# Designing a nanobody against a DUF5615 protein

The target is a DUF5615 domain-containing protein from Ginsengibacter hankyongi, possibly just one domain of it.

Target sequence: MIMQTFTIVIDVGVGRVIEEWLSQQGYNIIAISKVNPEMTDYDIIQMANKEDAIIITMDKDFGELVFKTHLPHKGILLLRLDDAVSEEKLSAIQNILPDYLAQIQNHFSVYQNGKLRIRNYTNE

Starting nanobody: EVQLVESGGGLVQAGGSLRLSCAASGSISNINARGWYRQAPGKQRVVVASITRRGDIYYSNSVKGRFTISRDNAKNTVYLQMNSLKPEDTAVYYCWLTLGAAKLYWGQGTQVTVSS

Co-folded model of the target and the binder:
Amino acid sequence: MIMQTFTIVIDVGVGRVIEEWLSQQGYNIIAISKVNPEMTDYDIIQMANKEDAIIITMDKDFGELVFKTHLPHKGILLLRLDDAVSEEKLSAIQNILPDYLAQIQNHFSVYQNGKLRIRNYTNE
Amino acid sequence: EVQLVESGGGLVQAGGSLRLSCAASGSISNINARGWYRQAPGKQRVVVASITRRGDIYYSNSVKGRFTISRDNAKNTVYLQMNSLKPEDTAVYYCWLTLGAAKLYWGQGTQVTVSS
């Protein structure tokens, strides 16, 4: 029987409350704000690939980069939460990960307006 | 400890059908999502079907309309009915489940081989 644990790269702007909660759940956390807040999106993707990590970000430019350049990645979760406070960001993550962690791995996903869209997947 | 017991794999001709089963046992309070991966040689493992804790069902676009996931919560069992099988469906199929927000468990896998 295989138990998988996950590494998450957390982009600048996602927030410390989310970092702490994810750590409490057992994720290995790499916070860009602590490593190098000036890293480019390209460098973040390359580091996440090396670490076999899912990226959580609020920066929509990750989508443009990934789809324009066809960069491989190990999963990207984009939170489109306009003007959200920390509690709203945390609530979104708490609603997403228990149900969708397996599908988010290796896929580009967008959470917006209370709905999660995962590339190449369709809800019944 | 969590145990996942898979069955139903095998060799089948294109256009045929198979039904996979996966029973979960052990320390399995708080199961959230369940589903099926597949992994073909040299490719990434991908989810082909999932059921959320509230019963919402998702399929990869490559299998939608051909595969059906279902569950029996009383038996802690998840099923994958695979119809209209194609050679590109050839892979090892793994059942998986999540406990809490960060723990993912998956089984040893069962081989599905679709010949032309």

The site spans the target's N-terminal strand, a patch around Tyr27, the helix from Leu97 to Gln103 and the C-terminal strand. Every structure and outcome here comes from computation, and none has been measured.

Residues belong to the binder unless marked as the target's, and numbering runs sequentially along each chain, without an antibody scheme. Each trial modifies the best design so far, the incumbent.

## Trial 1

Is there any binding benefit from changing asparagine 32 to arginine? None, it is a predicted liability.

In CDR1, Arg32 keeps asparagine's contact with target Pro98 and adds a salt bridge to target Asp99. However, Val47 lets go of target Tyr121, and Ile57 loses its backbone bond to target Glu124. Those losses may outweigh the charge pairing.

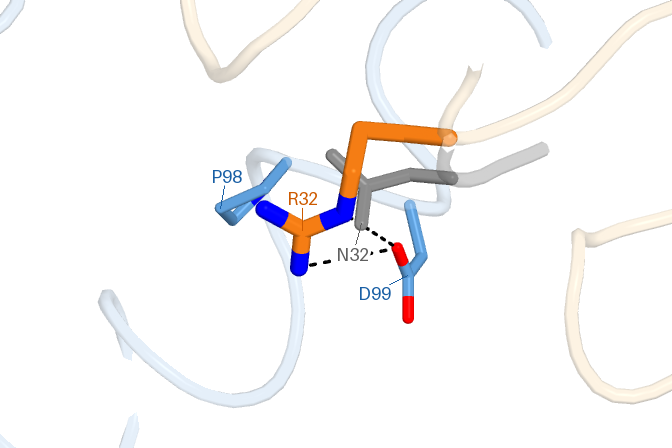
Asparagine 32 to arginine near target Pro98 and Asp99, with the old side chain gray, the new one orange and target residues blue. Only one of the repeated predictions is pictured each time, with dashes for its possible hydrogen bonds; the text follows the consensus of the predictions, so the two can differ.

## Trial 2

If isoleucine 57 to leucine, tyrosine 58 to leucine and alanine 102 to asparagine were the only differences, would binding stay the same? No, it is predicted to increase, and all three swaps carry forward.

In CDR2, Leu57 preserves the contacts with target Glu124, while Leu58 leaves target Tyr100 to settle against target Gln103 and Tyr121. In CDR3, Asn102 adds a hydrogen bond to target Gly26's backbone, which alanine's side chain cannot do. The credit cannot be divided among them.

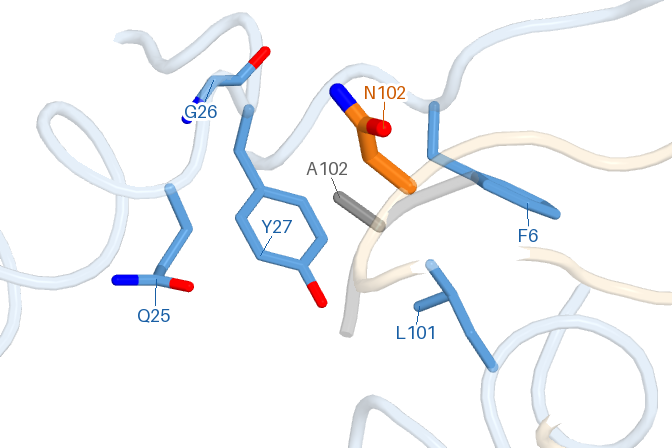
Alanine 102 to asparagine near target Gln25, Gly26 and Tyr27.

## Trial 3

Would you agree that asparagine 32 to arginine, arginine 53 to serine, tyrosine 59 to tryptophan and alanine 101 to aspartate make a better binder? The prediction agrees, and this becomes the incumbent.

Arg32 still rests on target Pro98, position 53 has no lasting contact either way, and Trp59 keeps tyrosine's contacts with target Thr122 and Glu124. Asp101 loses its hold on target Tyr27, while Leu58 gains target Ile118. The contacts do not clearly explain the gain, but a swap that hurts alone can evidently belong to a successful combination.

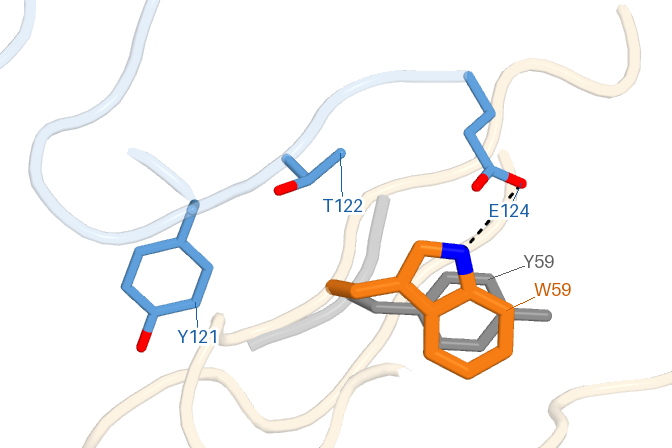
Tyrosine 59 to tryptophan near target Tyr121, Thr122 and Glu124.

## Trial 4

Does arginine 32 to tyrosine improve, impair or maintain binding? It likely impairs it, by a large predicted margin.

The nanobody shifts position. Where arginine met target Pro98, tyrosine lies against target Thr5, and Lys64 loses its salt bridge to target Glu124. The changed placement probably matters more than the ring's new contact.

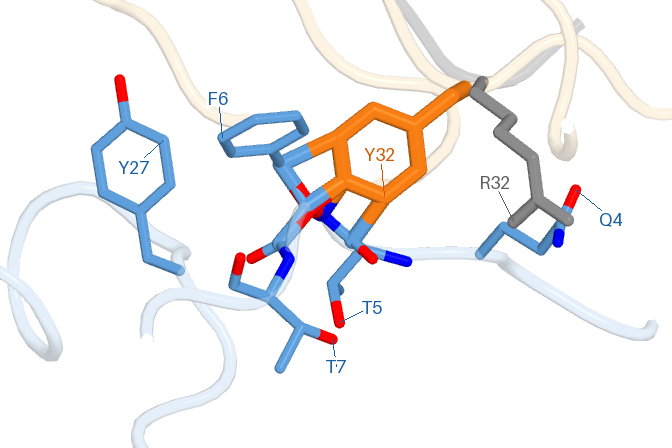
Arginine 32 to tyrosine near target Gln4, Thr5 and Phe6, with the old binder laid onto the new pose.

## Trial 5

Would ordering asparagine 102 to proline give you a better binder? No, a much worse one is predicted.

In the incumbent, Asn102 hydrogen-bonds to target Gln25's backbone. Proline still touches that region and gains a backbone bond to target Phe6, but it cannot donate a hydrogen bond and it constrains the loop. Either property could account for the drop.

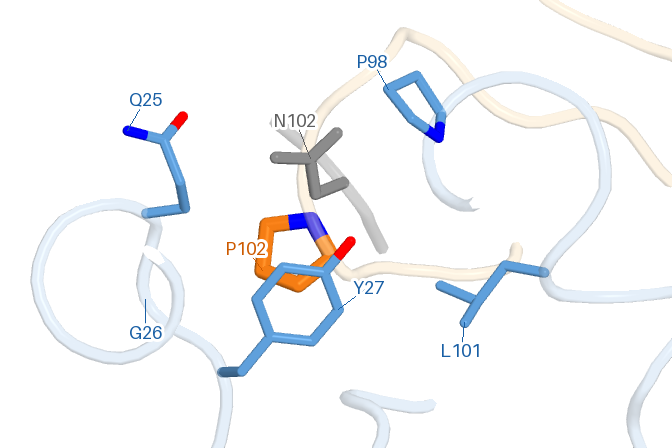
Asparagine 102 to proline near target Gln25, Gly26 and Tyr27.

## Trial 6

Can threonine 52 to proline, leucine 57 to methionine, lysine 103 to arginine and tyrosine 105 to proline together out-bind the incumbent? No, the variant is predicted to fall far short.

No reliable placement emerges, so new contacts cannot be read. Thr52 normally touches target Tyr100, Leu57 bonds to target Glu124, and Lys103 and Tyr105 lie along the target's N-terminal strand. Prolines might distort both loops, though no swap is isolated.

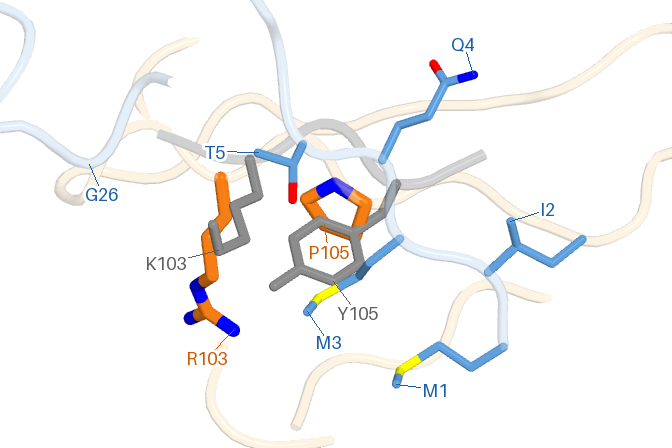
Lysine 103 to arginine and tyrosine 105 to proline beside target Met1 to Thr5.

## Trial 7

Does leucine 104 to isoleucine bring any binding benefit? Neither benefit nor harm is predicted, so the incumbent stays.

This CDR3 residue keeps its backbone bond to target Gln4, while its side chain trades target Phe6 for target Leu101, Ala102 and Gln105. One aliphatic contact apparently substitutes for another.

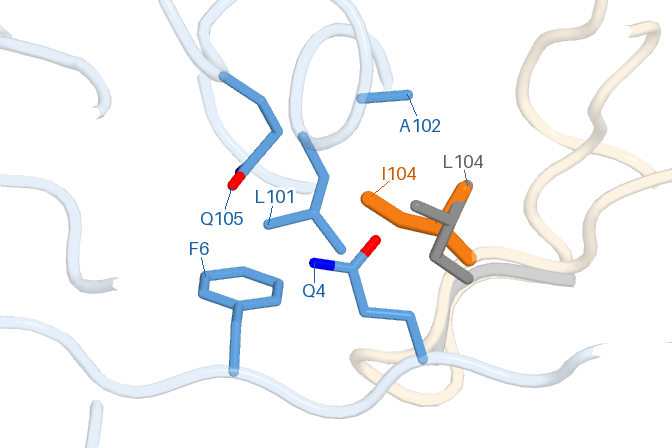
Leucine 104 to isoleucine near target Gln4, Phe6, Leu101 and Ala102.

## Trial 8

With serine 50 to glutamine as the only difference, would binding be unchanged? No, it is predicted to decrease sharply.

Ser50, in CDR2, hydrogen-bonds to target Gln103. Glutamine touches that residue without the bond, and Trp96 loses contact with it too. Although also polar, glutamine is probably too long for this spot.

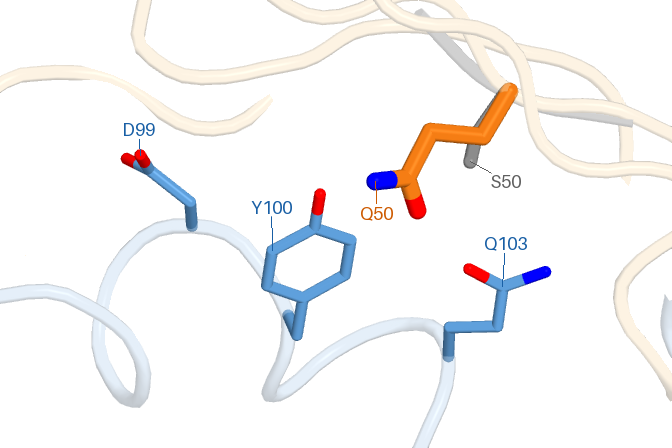
Serine 50 to glutamine near target Asp99, Tyr100 and Gln103.

## Trial 9

Suppose someone claims that serine 50 to tyrosine, glycine 55 to proline, leucine 58 to methionine and aspartate 101 to histidine improve binding. Do you agree? The prediction disagrees: the variant binds far worse.

Its position on the target is uncertain. Gly55 and Asp101 make little or no contact in the incumbent, whereas Ser50 and Leu58 both meet target Gln103. Crowding there is plausible, as is loop strain from proline.

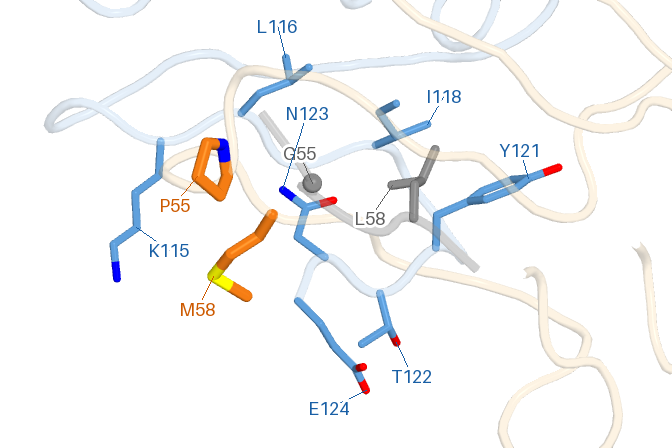
Leucine 58 to methionine and glycine 55 to proline near target Ile118, Tyr121 and Asn123, with the variant laid onto the earlier pose.

## Trial 10

What would you estimate for arginine 32 to histidine, leucine 57 to arginine, tryptophan 96 to phenylalanine and threonine 98 to isoleucine? Together they are predicted to impair binding.

His32, Arg57 and Ile98 keep their predecessors' contacts with target Pro98, Glu124 and Phe6, respectively. The smaller Phe96 in CDR3 no longer reaches target Gln103, and Leu58 loses target Ile118 and Tyr121. Looser packing may be responsible.

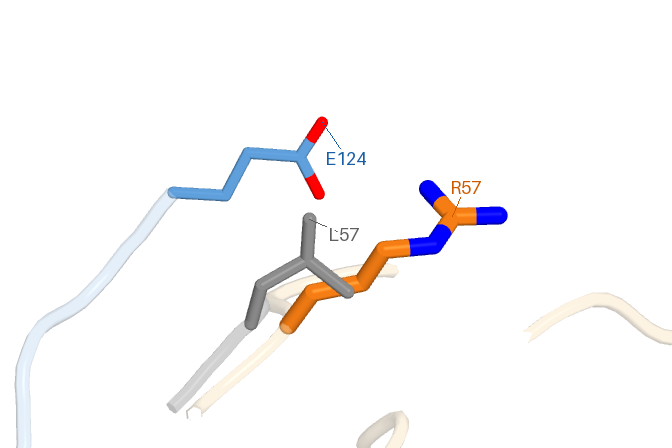
Leucine 57 to arginine beside target Glu124.

## Trial 11

Is alanine 33 to tyrosine worth ordering? No, it is expected to give a far weaker binder.

In CDR1, Ala33 only grazes the target's helix, while tyrosine presses on target Pro98 and Asp99. Meanwhile, Asn61 and Lys103 lose hydrogen bonds to target Asn120 and Thr5. The bulky ring may unsettle the wider interface.

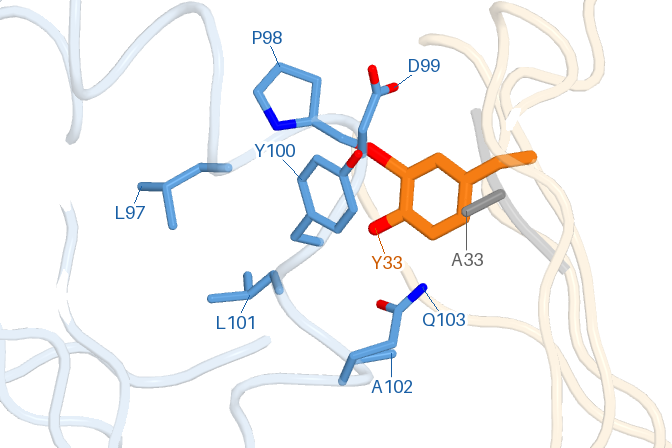
Alanine 33 to tyrosine beside the target helix from Leu97 to Gln103.

## Trial 12

Could arginine 32 to tyrosine, leucine 57 to histidine, leucine 58 to asparagine and tryptophan 96 to phenylalanine beat the incumbent? No, predicted binding falls well below it.

Tyr32 and His57 retain the old contacts, but Phe96 again misses target Gln103. Polar Asn58 merely brushes the target where leucine nestles against target Ile118 and Tyr121. Lost nonpolar packing likely contributes, though the swaps cannot be separated.

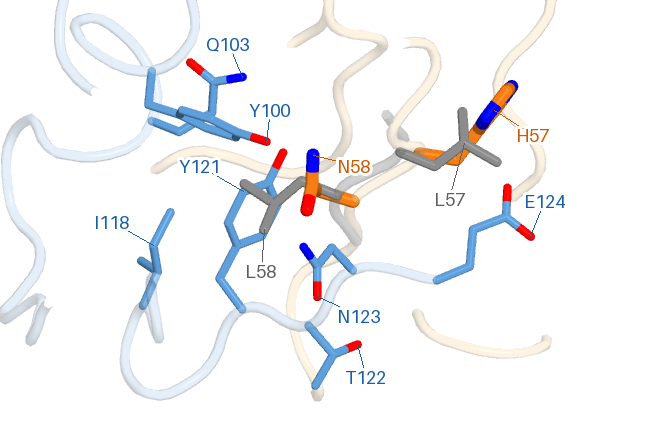
Leucine 58 to asparagine and leucine 57 to histidine near target Ile118, Tyr121 and Glu124.

## Trial 13

Is there a binding benefit from alanine 33 to serine, leucine 58 to phenylalanine and asparagine 102 to alanine? None, the set is a large predicted liability.

Ser33 gains hydrogen bonds to target Asp99 and Gln103. But Phe58 holds none of leucine's contacts, and Ala102 gives up the bond to target Gln25. Shape seems to matter at position 58, since phenylalanine is also hydrophobic.

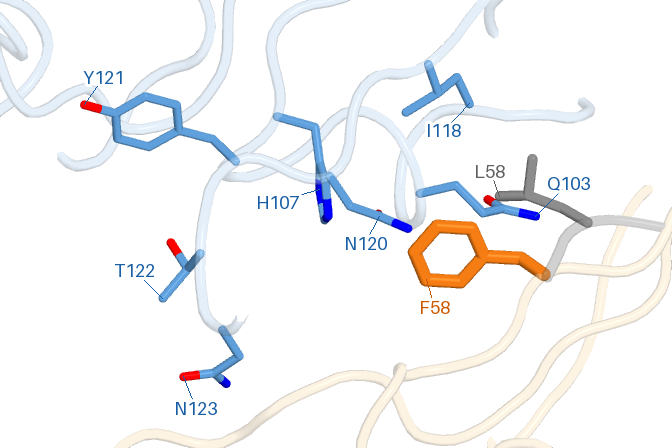
Leucine 58 to phenylalanine near target Gln103, Ile118 and Tyr121.

## Trial 14

If leucine 104 to valine were the only difference, would binding remain the same? Yes, it is predicted to stay about level, and leucine remains.

Valine preserves the backbone bond to target Gln4 and the contact with target Phe6, adding target Leu101 and Ala102. The position appears tolerant of branched aliphatic side chains.

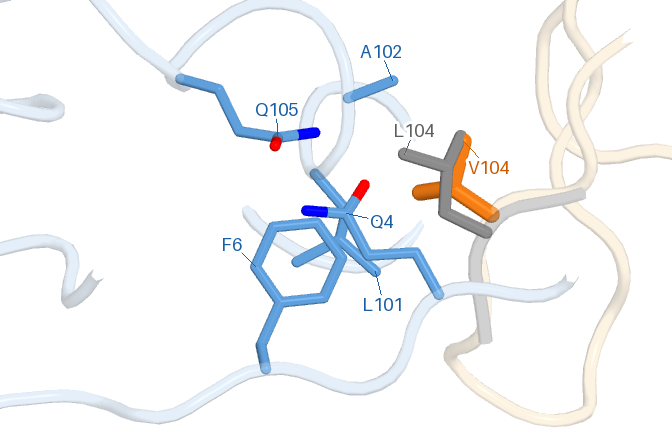
Leucine 104 to valine near target Phe6, Leu101 and Ala102.

## Trial 15

Would you agree that threonine 98 to asparagine beats the incumbent? The prediction agrees that it binds better, and the swap is kept.

In CDR3, Thr98 rests on target Phe6, whereas asparagine hydrogen-bonds to target Pro98's backbone. Arg32 now forms a salt bridge with target Asp99, and framework Tyr37 bonds to target Gln105. The amide may help seat the binder on the helix.

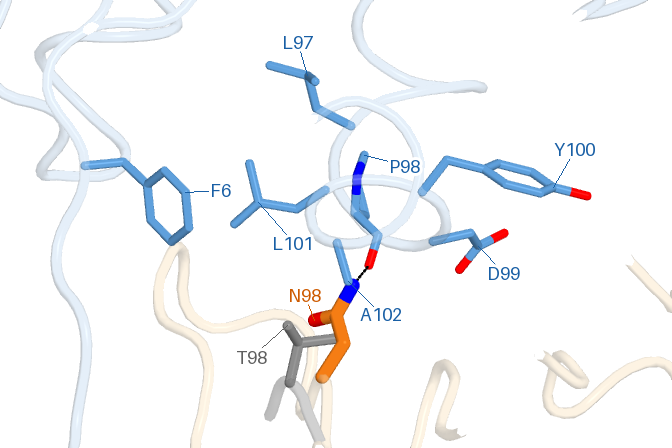
Threonine 98 to asparagine near target Phe6, Pro98 and Asp99.

## Trial 16

Do leucine 57 to isoleucine, asparagine 102 to alanine, lysine 103 to threonine and leucine 104 to methionine improve, impair or maintain binding? They are predicted to impair it greatly.

Ile57 and Met104 keep the existing contacts. Ala102 gains backbone bonding but loses the amide that reaches target Gly26, and the shorter Thr103 misses target Thr5. Tyr37 also loses bonds to target Ala102 and Gln105. Any of these losses could contribute.

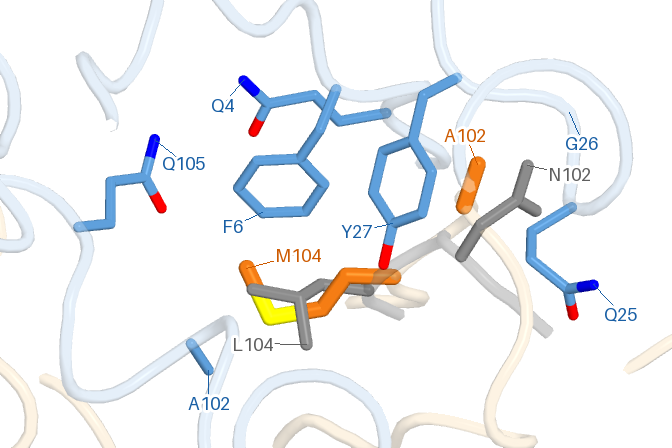
Asparagine 102 to alanine and leucine 104 to methionine near target Gln4, Phe6 and Gly26.

## Trial 17

Would ordering asparagine 98 to isoleucine get you a better binder? No, a worse one is expected.

Isoleucine cannot make the side-chain bond to target Pro98 and instead leans on target Phe6, as threonine does in trial 15. Tyr37 loses its bonds to the target's backbone too. This supports a preference for reaching the helix with a hydrogen bond.

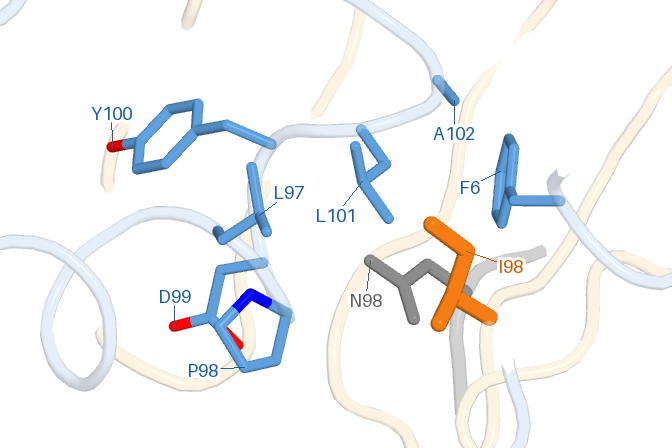
Asparagine 98 to isoleucine near target Phe6 and Pro98.

## Trial 18

Can arginine 32 to asparagine, tryptophan 59 to tyrosine, asparagine 98 to threonine and asparagine 102 to alanine out-bind the incumbent? No, they fall far short in the prediction.

All four restore starting residues. Position 32 loses its salt bridge to target Asp99, and position 59 its hydrogen bond to target Glu124. Positions 98 and 102 lose their bonds to the target's backbone. These polar contacts probably matter collectively.

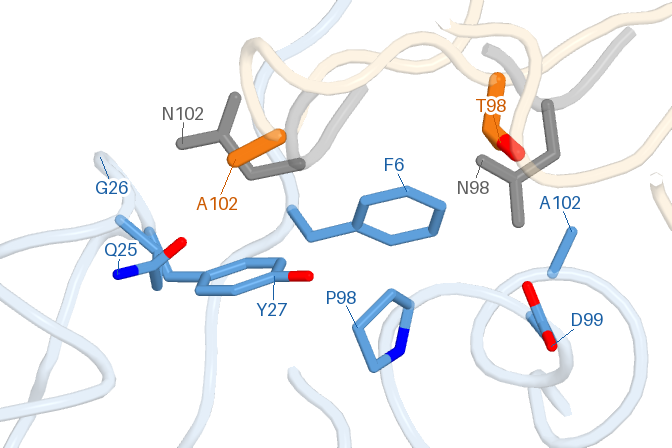
Asparagine 102 to alanine and asparagine 98 to threonine near target Gln25, Gly26 and Pro98.

## Trial 19

Does binding benefit from aspartate 56 to tyrosine, leucine 104 to serine and tyrosine 105 to asparagine? No, a severe loss is predicted.

The variant finds no dependable pose. In the incumbent, Asp56 bonds to target Tyr100, Leu104 covers target Phe6, and Tyr105 lies on target Met1 and Met3. Small polar residues probably suit those greasy surfaces poorly, but the cause is unresolved.

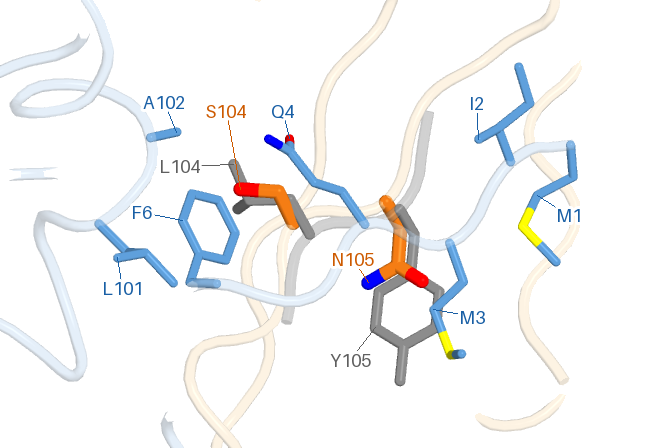
Leucine 104 to serine and tyrosine 105 to asparagine near target Met1, Met3 and Phe6, with the variant laid onto the earlier pose.

## What this target wants

The best design comes from trial 15 and carries the swaps from trials 2 and 3. It is predicted to bind far better than the start, with a confidently modelled interface.

Final nanobody: EVQLVESGGGLVQAGGSLRLSCAASGSISNIRARGWYRQAPGKQRVVVASITSRGDLLWSNSVKGRFTISRDNAKNTVYLQMNSLKPEDTAVYYCWLNLGDNKLYWGQGTQVTVSS

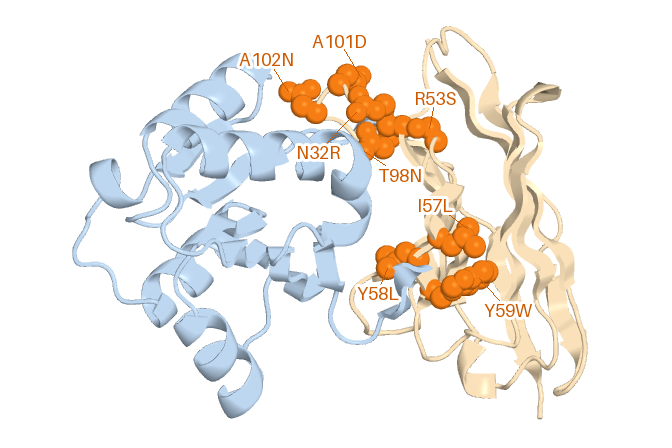
The final complex, with the target pale blue, the binder pale orange and side chains that differ from the start as orange spheres.

The predictions favor backbone pairing at both ends of the target: Leu104 and Trp106 with its N-terminal strand, and Leu57, Trp59 and Asn61 with its C-terminal strand. Framework residues Tyr37, Gln44 to Val47 and Lys64 add support.

Single swaps give the clearest guidance. They favor asparagine at 98 and 102 to bond with the target's backbone, small serine at 50 facing target Gln103, compact alanine at 33, and leucine, isoleucine or valine at 104. Less certainly, the predictions favor Leu58 against target Ile118 and Tyr121, Trp96 against the target's helix, and, in this background, Arg32 opposite target Asp99.

They disfavor tyrosine at 32 or 33, glutamine at 50, isoleucine at 98 and proline at 102. Above all, they weigh against winning a local contact while loosening the rest of the interface.